# A helical minibinder against the flavodoxin WrbA

Our target was the multimeric flavodoxin WrbA from Flavobacteriaceae.

Target sequence: MGNQEIENKKVIIVGSSRNNGNTTMIVDAIASQYDFDVVNLNNYQISYYDYESKNKEDDFLPLIKSIIEKYDTLVFATPVYWYSMSGVMKVFFDRLSDLIRIEKETGRLFRGKKVAVLSNSHDNEIDFDFYIPFRKSAEYLGMEYLGDKHFNADQFATIDKIELAFI

Starting binder sequence: SPGQELRDAEELAALRIFFENFVEHMKAKVEKFSEEDRQKVNAAKDRVAAYFETGTDLQEGKALFQEHLFLIAAAQERLRAQ

Computed backbone of the complex, before any changes:
């Protein structure tokens, strides 16, 4: 698969409303086990998608370009809010439209990358419909969807077998 | 409140299981750290393990484990810089 070995080509992109909650602890443990870098979206000023691209100078474009250049495997980690990804993560996904409209060459660099999803909530399980937006977005961008895993962060016992066979 | 204390006790027990499994999974990686980093990481690990024998405060247990996680991440970063 290539003559170039770049260690730690994997990143967890965290979209959570809290920096020191159970989501962060789980992500940090997984990152240490599987050699992921961590990007917390709360550390960046990324505003809502704008059809006139008035916010193109915020943190989104530099961040997404850096992610694309460094990593070939992206893991999205989000709590479940109202059956969906967090608002922070949703804004990030909406901003991917900039890569279709004003940064098309950057958008094409997603082709062939891999994606997975980690979700957490107060429940041990979650409807598969939660993951459809991630899978469909990955397909649209030409990425390979590796799979997903759900955690009940309030009951760490469900995470005692951290096996990410799809990564 | 009594309901909160029960929920905290249940979560603390689950945190112990998660911690113990995490330590086992990280064992080989920790052996590759510098002697200084191994000592720091193992001391933090031992504090967490000792806390779970008698501790009852969920937030204190979380804080000790977070320190352990932080030291591991720092050690891994130093290895990658070499």
């Amino acid at each position: 698969m290539g003559n170039q070995e770049i260690e730690n080509k994997k990143v967890i992109i965290v979209g959570s409303s809290r920096n020191n909650g159970n989501t962060t602890m789980i992500v940090d443990a997984i990152a240490s086990q599987y050699d992921f870098d961590v990007v917390n979206l709360n550390n960046y000023q990324i505003s809502y998608y704008d059809y006139e691209s008035k916010n193109k100078e915020d943190d989104f474009l530099p961040l997404i370009k850096s992610i694309i250049e460094k990593y070939d495997t992206l893991v999205f980690a989000t709590p479940v809010y109202w059956y969906s990804m967090s608002g922070v993560m949703k804004v990030f996904f909406d901003r991917l439209s900039d890569l279709i409209r004003i940064e098309k060459e950057t958008g094409r660099l997603f082709r062939g990358k891999k994606v997975a999803v980690l979700s957490n909530s107060h429940d041990n399980e979650i409807d598969f419909d939660f993951y459809i937006p991630f899978r469909k977005s990955a397909e649209y961008l030409g990425m390979e969807y590796l799979g997903d895993k759900h955690f009940n962060a309030d009951q760490f016992a469900t995470i005692d077998k951290i096996e990410l066979a799809f990564i | 409140s009594p309901g909160q204390e029960l929920r905290d006790a249940e979560e603390l027990a689950a945190l112990r299981i998660f911690f113990e499994n995490f330590v086992e999974h990280m064992k080989a990686k920790v052996e590759k750290f510098s002697e200084e980093d191994r000592q720091k990481v193992n001391a933090a690990k031992d504090r967490v393990a000792a806390y779970f024998e008698t501790g009852t405060d969920l937030q204190e247990g979380k804080a000790l484990f977070q320190e352990h996680l932080f030291l591991i991440a720092a050690a891994q970063e130093r290895l990658r810089a070499q």

Every structure and binding outcome here came from computational prediction, and none was measured.

## Helix 1 and the target's F156 loop

We began with F18D/N21H/K29S, all on the binder's first helix. F18 had rested against the target's A29, F156, I159 and I162, N21 had hydrogen-bonded to the backbone of target D160, and K29 had formed a salt bridge with target D35.

These mutations left the predicted hold on the target far looser than that of the start, which remained the running best. The variant could not be placed reliably. A charge among hydrophobic side chains was a likely culprit, though any of the mutations could have contributed.

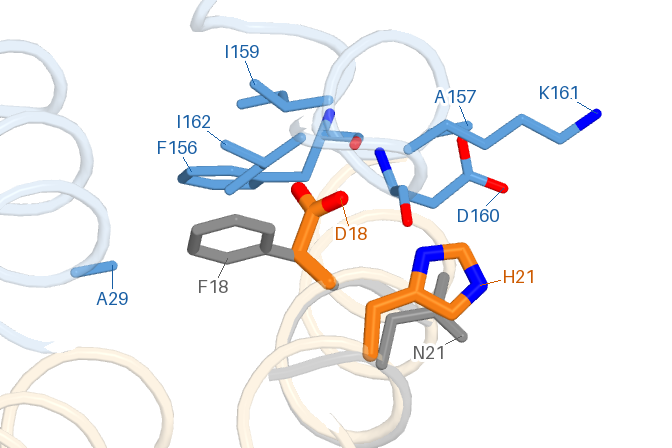
F18D and N21H laid onto the earlier pose near target A29, F156 and D160, with old side chains gray, new ones orange and target residues blue. Only one of the repeated predictions is pictured each time, with dashes for its possible hydrogen bonds; the text follows the consensus of the predictions, so the two can differ.

Next came F18A alone, which trimmed that same ring to a methyl group. Binding-wise, the variant was predicted to be severely impaired, and the start stayed in place. Again no dependable binding position emerged. Since no charge had been added this time, the position seemed to need the ring's hydrophobic bulk.

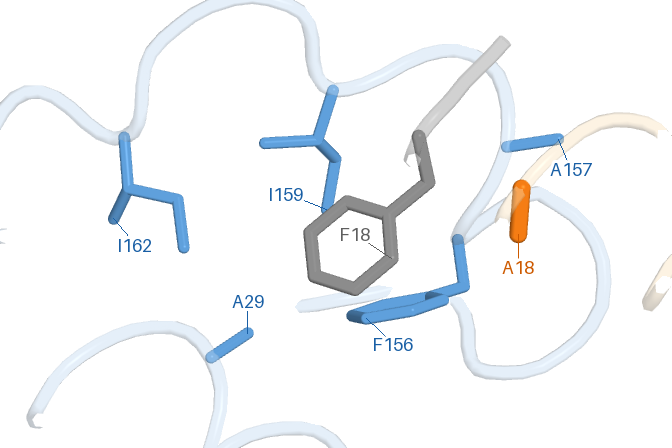
F18A beside target A29, F156, I159 and I162.

A14S added a hydroxyl to an alanine that sat against the target's loop residues Q155, F156 and A157. The expected effect on affinity was beneficial, and this design became the running best.

S14 still touched target Q155 and now hydrogen-bonded to the backbone of F156 and A157. A small polar side chain apparently suited the loop's exposed backbone, enough to outweigh F18 losing target I162 and N21 losing the backbone of target D160.

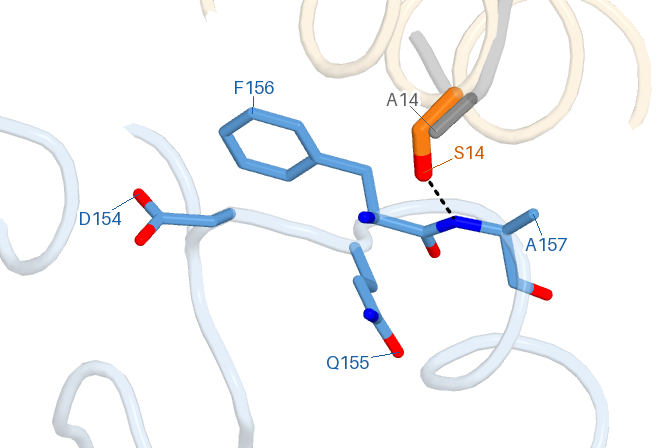
A14S beside target D154, Q155, F156 and A157.

On that background came L15F/M26V/K29R. L15 had touched target F156, M26 had lain against target S32 and Q33, and K29 had paired with target D35. The modelled grip came out far looser than the running best's, and the mutations were dropped.

There was no trustworthy pose to inspect. Phenylalanine may have crowded its neighbours, or valine, shorter and less comfortable in a helix, may have been a poor substitute for methionine.

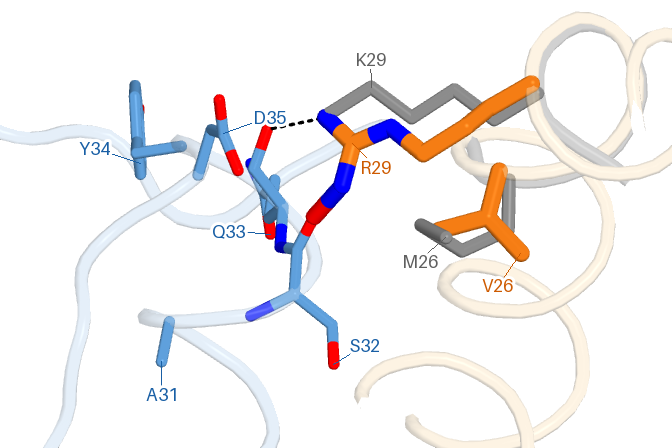
K29R and M26V near target S32, Q33 and D35.

N21K/K29N replaced an asparagine that now hydrogen-bonded to the side chain of target D160, along with the lysine paired with target D35. Predicted binding was impaired, so the A14S design stood.

K21 only grazed target A157, and N29 only grazed target S32. The binder's R80 picked up target D35, while its Q76 lost a hydrogen bond to target S32. The lost polar contacts probably explained the decline, and a lysine near an aspartate had not been enough to make a salt bridge.

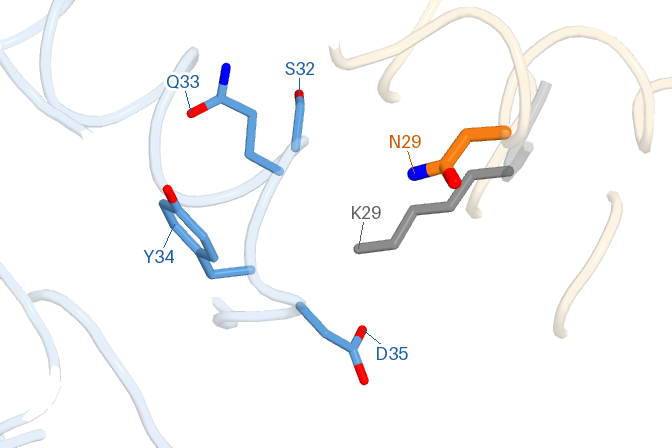
K29N near target S32, Q33 and D35.

## Helix 3 and its partners on helix 1

K62G/I72P took us to the binder's third helix. K62 had hydrogen-bonded to target N22 and leaned on M25, whereas I72 had scarcely reached target S32. The computed effect on affinity was strongly detrimental, and neither mutation was kept.

The prediction settled on no clear complex. Glycine makes a helix more flexible and proline interrupts its backbone hydrogen bonds, so damage to the helix may have mattered as much as the missing lysine.

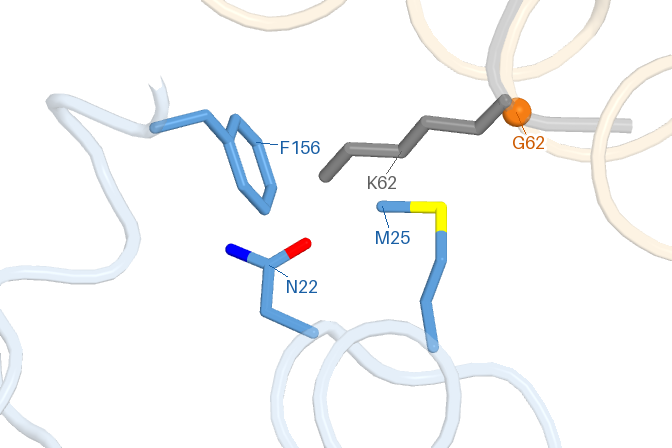
K62G laid onto the earlier pose near target N22, M25 and F156.

S14A/Q76R removed the hydroxyl that bonded to the target's loop and replaced a glutamine that hydrogen-bonded to the side chain and backbone of target S32. This left the predicted hold about as it was, and the running best did not change.

A14 lay against target F156 and A157 without hydrogen bonds, while R76 bonded to the backbone of target A31 and F36. Since serine had earlier outperformed alanine, arginine may have made up for its loss.

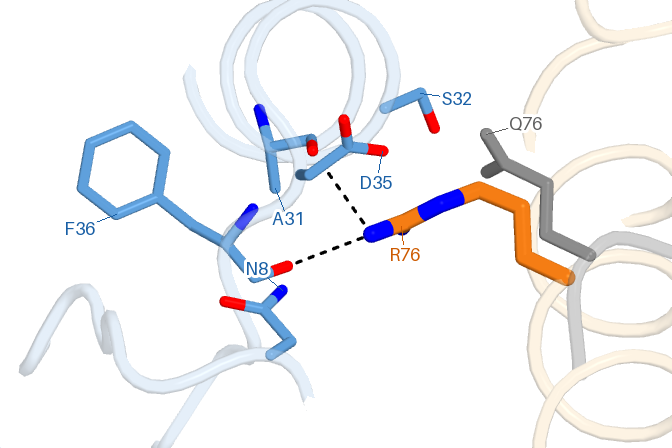
Q76R near target A31, S32, D35 and F36.

Then came N21R/K32N/L69N. The binder's N21 had bonded to target D160, its K32 had formed a salt bridge with target E5, and its L69 had rested on target D28 and A29. In binding terms, the variant was predicted to be badly impaired, and it was set aside.

Its placement was too uncertain to read contacts from. A polar asparagine may have been ill suited to the leucine's packing role, but that could not be separated from the other changes.

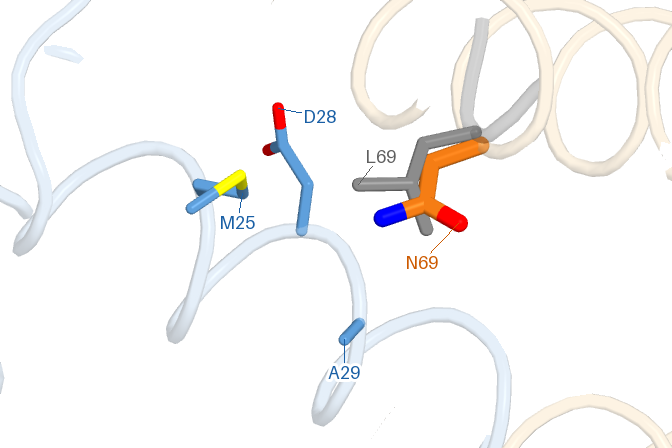
L69N laid onto the earlier pose near target M25, D28 and A29.

I17M/F70N changed an isoleucine that touched target A157 and a helix 3 phenylalanine with no consistent target contact. The effect on predicted affinity was favorable, and both mutations joined S14 in the running best.

M17 had no stable partner in this model, and N70 merely brushed target D28, but the binder's Q66 gained a hydrogen bond to that aspartate. The benefit may have been indirect, since the mutated residues' own contacts did not explain it.

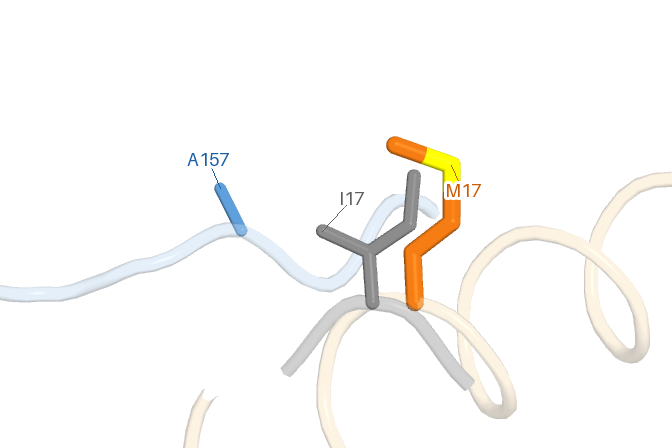
I17M beside target A157.

R80E reversed a charge near the end of helix 3, where the arginine made only glancing contact with target D37 in this model. The computed hold was essentially unchanged, and R80 was retained. E80 sat close to the like charge of target D37, a pairing perhaps tolerated because water screens charges at the edge of an interface.

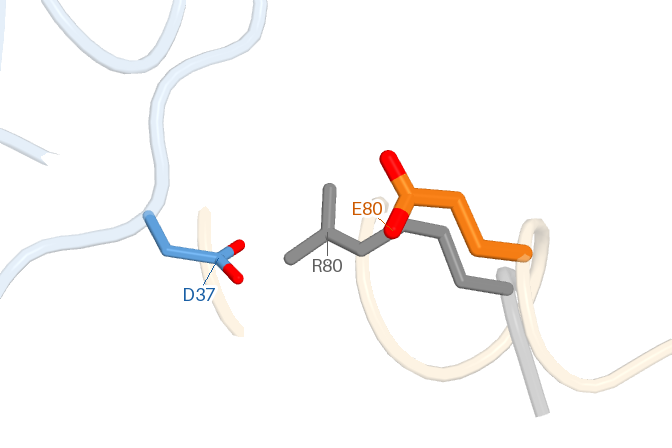
R80E beside target D37.

H25S/V48A/Q76R involved every helix. H25 had lain against target Q33, V48 on helix 2 had no lasting target contact, and Q76 had hydrogen-bonded to target S32. Binding-wise, the variant was predicted to be improved, and all three mutations were carried forward.

S25 hydrogen-bonded to target Q33, while A48 remained out of contact. R76 again reached the backbone of target A31 and F36, now adding a salt bridge with D35. Elsewhere, S14 gained the backbone of target D154 and F18 gained target M25 and I26, though L15 and K62 lost target F156. The new polar contacts plausibly helped, but no single mutation could take the credit.

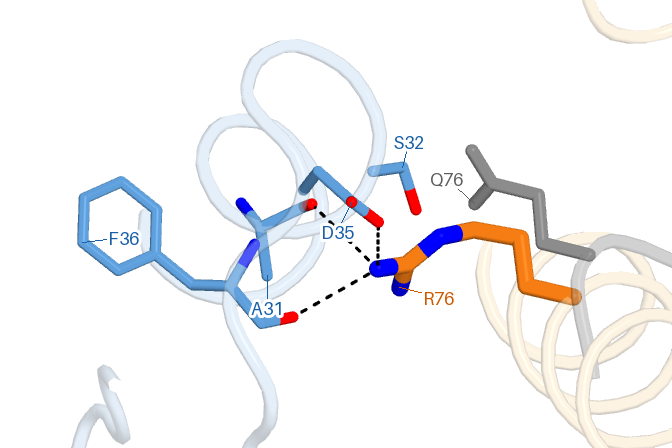
Q76R among target A31, S32, D35 and F36.

## Around the target's N22, M25 and neighbouring loop

S14R/S25A/K62H replaced residues that all made hydrogen bonds: S14 to the backbone of target D154 and F156, S25 to target Q33, and K62 to target N22. The expected effect on affinity was heavily detrimental, so the running best stood.

R14 kept the bond to target D154 but not to F156, A25 hardly reached the target, and H62 touched target M25 without bonding to N22. The thinner hydrogen bonding probably hurt, and arginine may have been too bulky beside the loop.

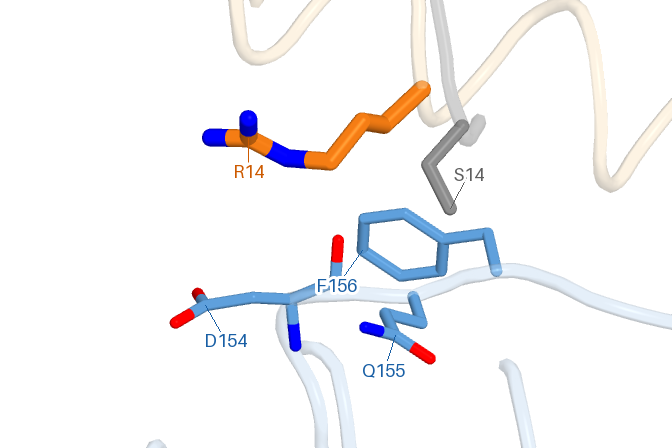
S14R beside target D154, Q155 and F156.

In L15Y/M26L, the original leucine had only skimmed target M25, and the methionine had rested on target S32 and Q33. The pair left the modelled hold looser than the running best's and was not kept.

Yet Y15 hydrogen-bonded to target N22 and pressed against M25 and F156, while L26 kept the methionine's partners. The binder's F18, however, lost target M25 and A157. The tyrosine may have made its contacts at the expense of a more important neighbour, although M26L could also have contributed.

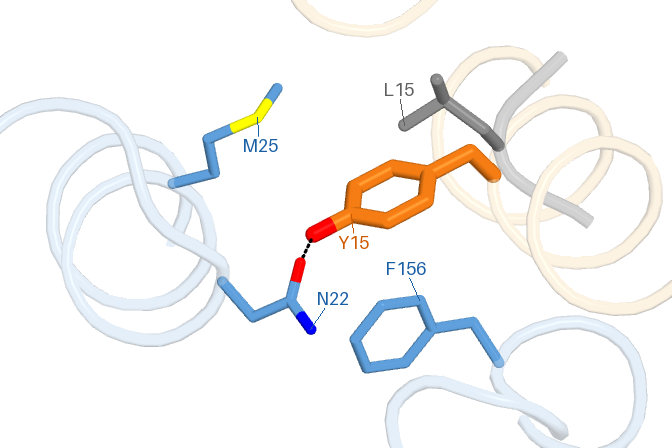
L15Y near target N22, M25 and F156.

N21L alone replaced an asparagine that now hydrogen-bonded to the backbone of target A157 and touched T158. As for binding, the variant was computed to be impaired, and N21 stayed.

L21 leaned on target D160 instead. Despite some new contacts nearby, S14 lost its bond to target D154, and F18 lost target M25 and I26. Leucine is similar in size but lacks the polar amide, which suggested that the asparagine's hydrogen bond helped seat helix 1.

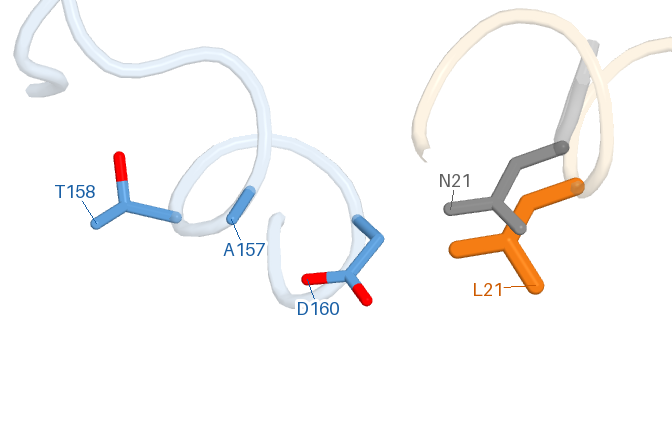
N21L near target A157, T158 and D160.

N21F/K62L/R76E changed that same asparagine, the lysine bonded to target N22, and the arginine that engaged target A31, D35 and F36. The predicted effect on affinity was sharply detrimental, and the design was discarded.

F21 touched target D160 and L62 touched target M25 and F156, neither with a hydrogen bond. E76 bonded to target S32 but brought a negative charge close to D35. Repulsion there probably compounded the loss of polar contacts.

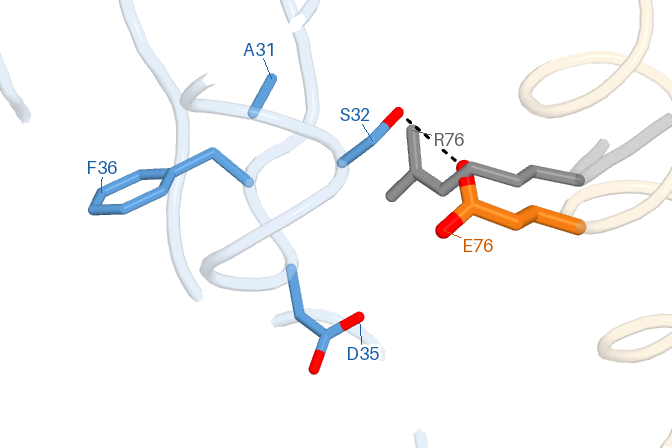
R76E near target A31, S32, D35 and F36.

K62I/L69G replaced the lysine at target N22 and M25, together with the leucine that covered target M25, D28 and A29. The predicted hold was far looser, leaving the running best unchanged.

No credible bound arrangement was found. Isoleucine could not supply the lysine's hydrogen bond, and glycine presumably both left a gap and weakened the helix.

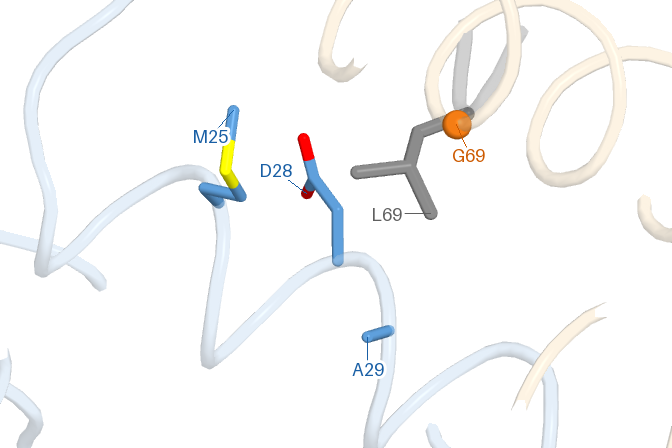
L69G laid onto the earlier pose beside target M25, D28 and A29.

## The interface as a whole

The best design overall carried A14S/I17M/H25S/V48A/F70N/Q76R and was predicted to bind far better than the start.

Its sequence: SPGQELRDAEELASLRMFFENFVESMKAKVEKFSEEDRQKVNAAKDRAAAYFETGTDLQEGKALFQEHLNLIAAARERLRAQ

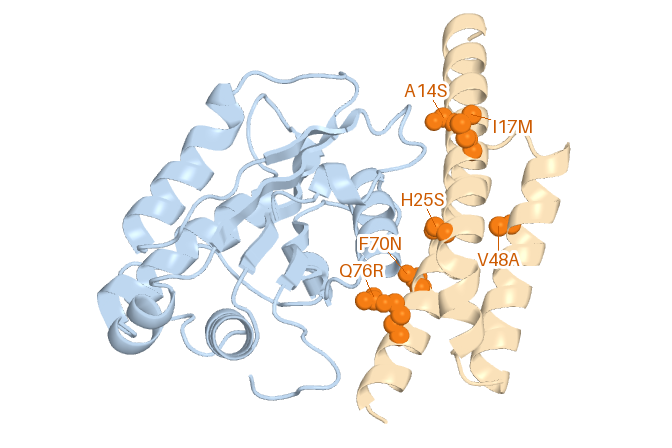
The final complex, with the target pale blue, the binder pale orange and the side chains that differ from the start as orange spheres.

So what did this target want? The predictions favored a hydrophobic centre, with a large nonpolar side chain like the binder's F18 spanning target M25, I26, A29, F156 and A157. The binder's F22, M26, F65 and L69 extended that surface along the target's helix, although F22 and F65 were never varied, and M26 and L69 changed only alongside other mutations.

Around that centre, they favored hydrogen bonds to the target's backbone, most clearly from a small serine at binder position 14 and an asparagine at 21. With less certainty, since the evidence came from combined mutations, they favored S25 facing target Q33, K29 near target S32 and D35, K62 reaching target N22, and R76 beside target D35. The charge at binder position 80 made little difference.

The predictions argued against shrinking the binder's F18 or making its N21 hydrophobic. They also disfavored designs containing an aromatic residue at binder position 15, an acid at 18 or 76, or the glycine and proline substitutions in helix 3.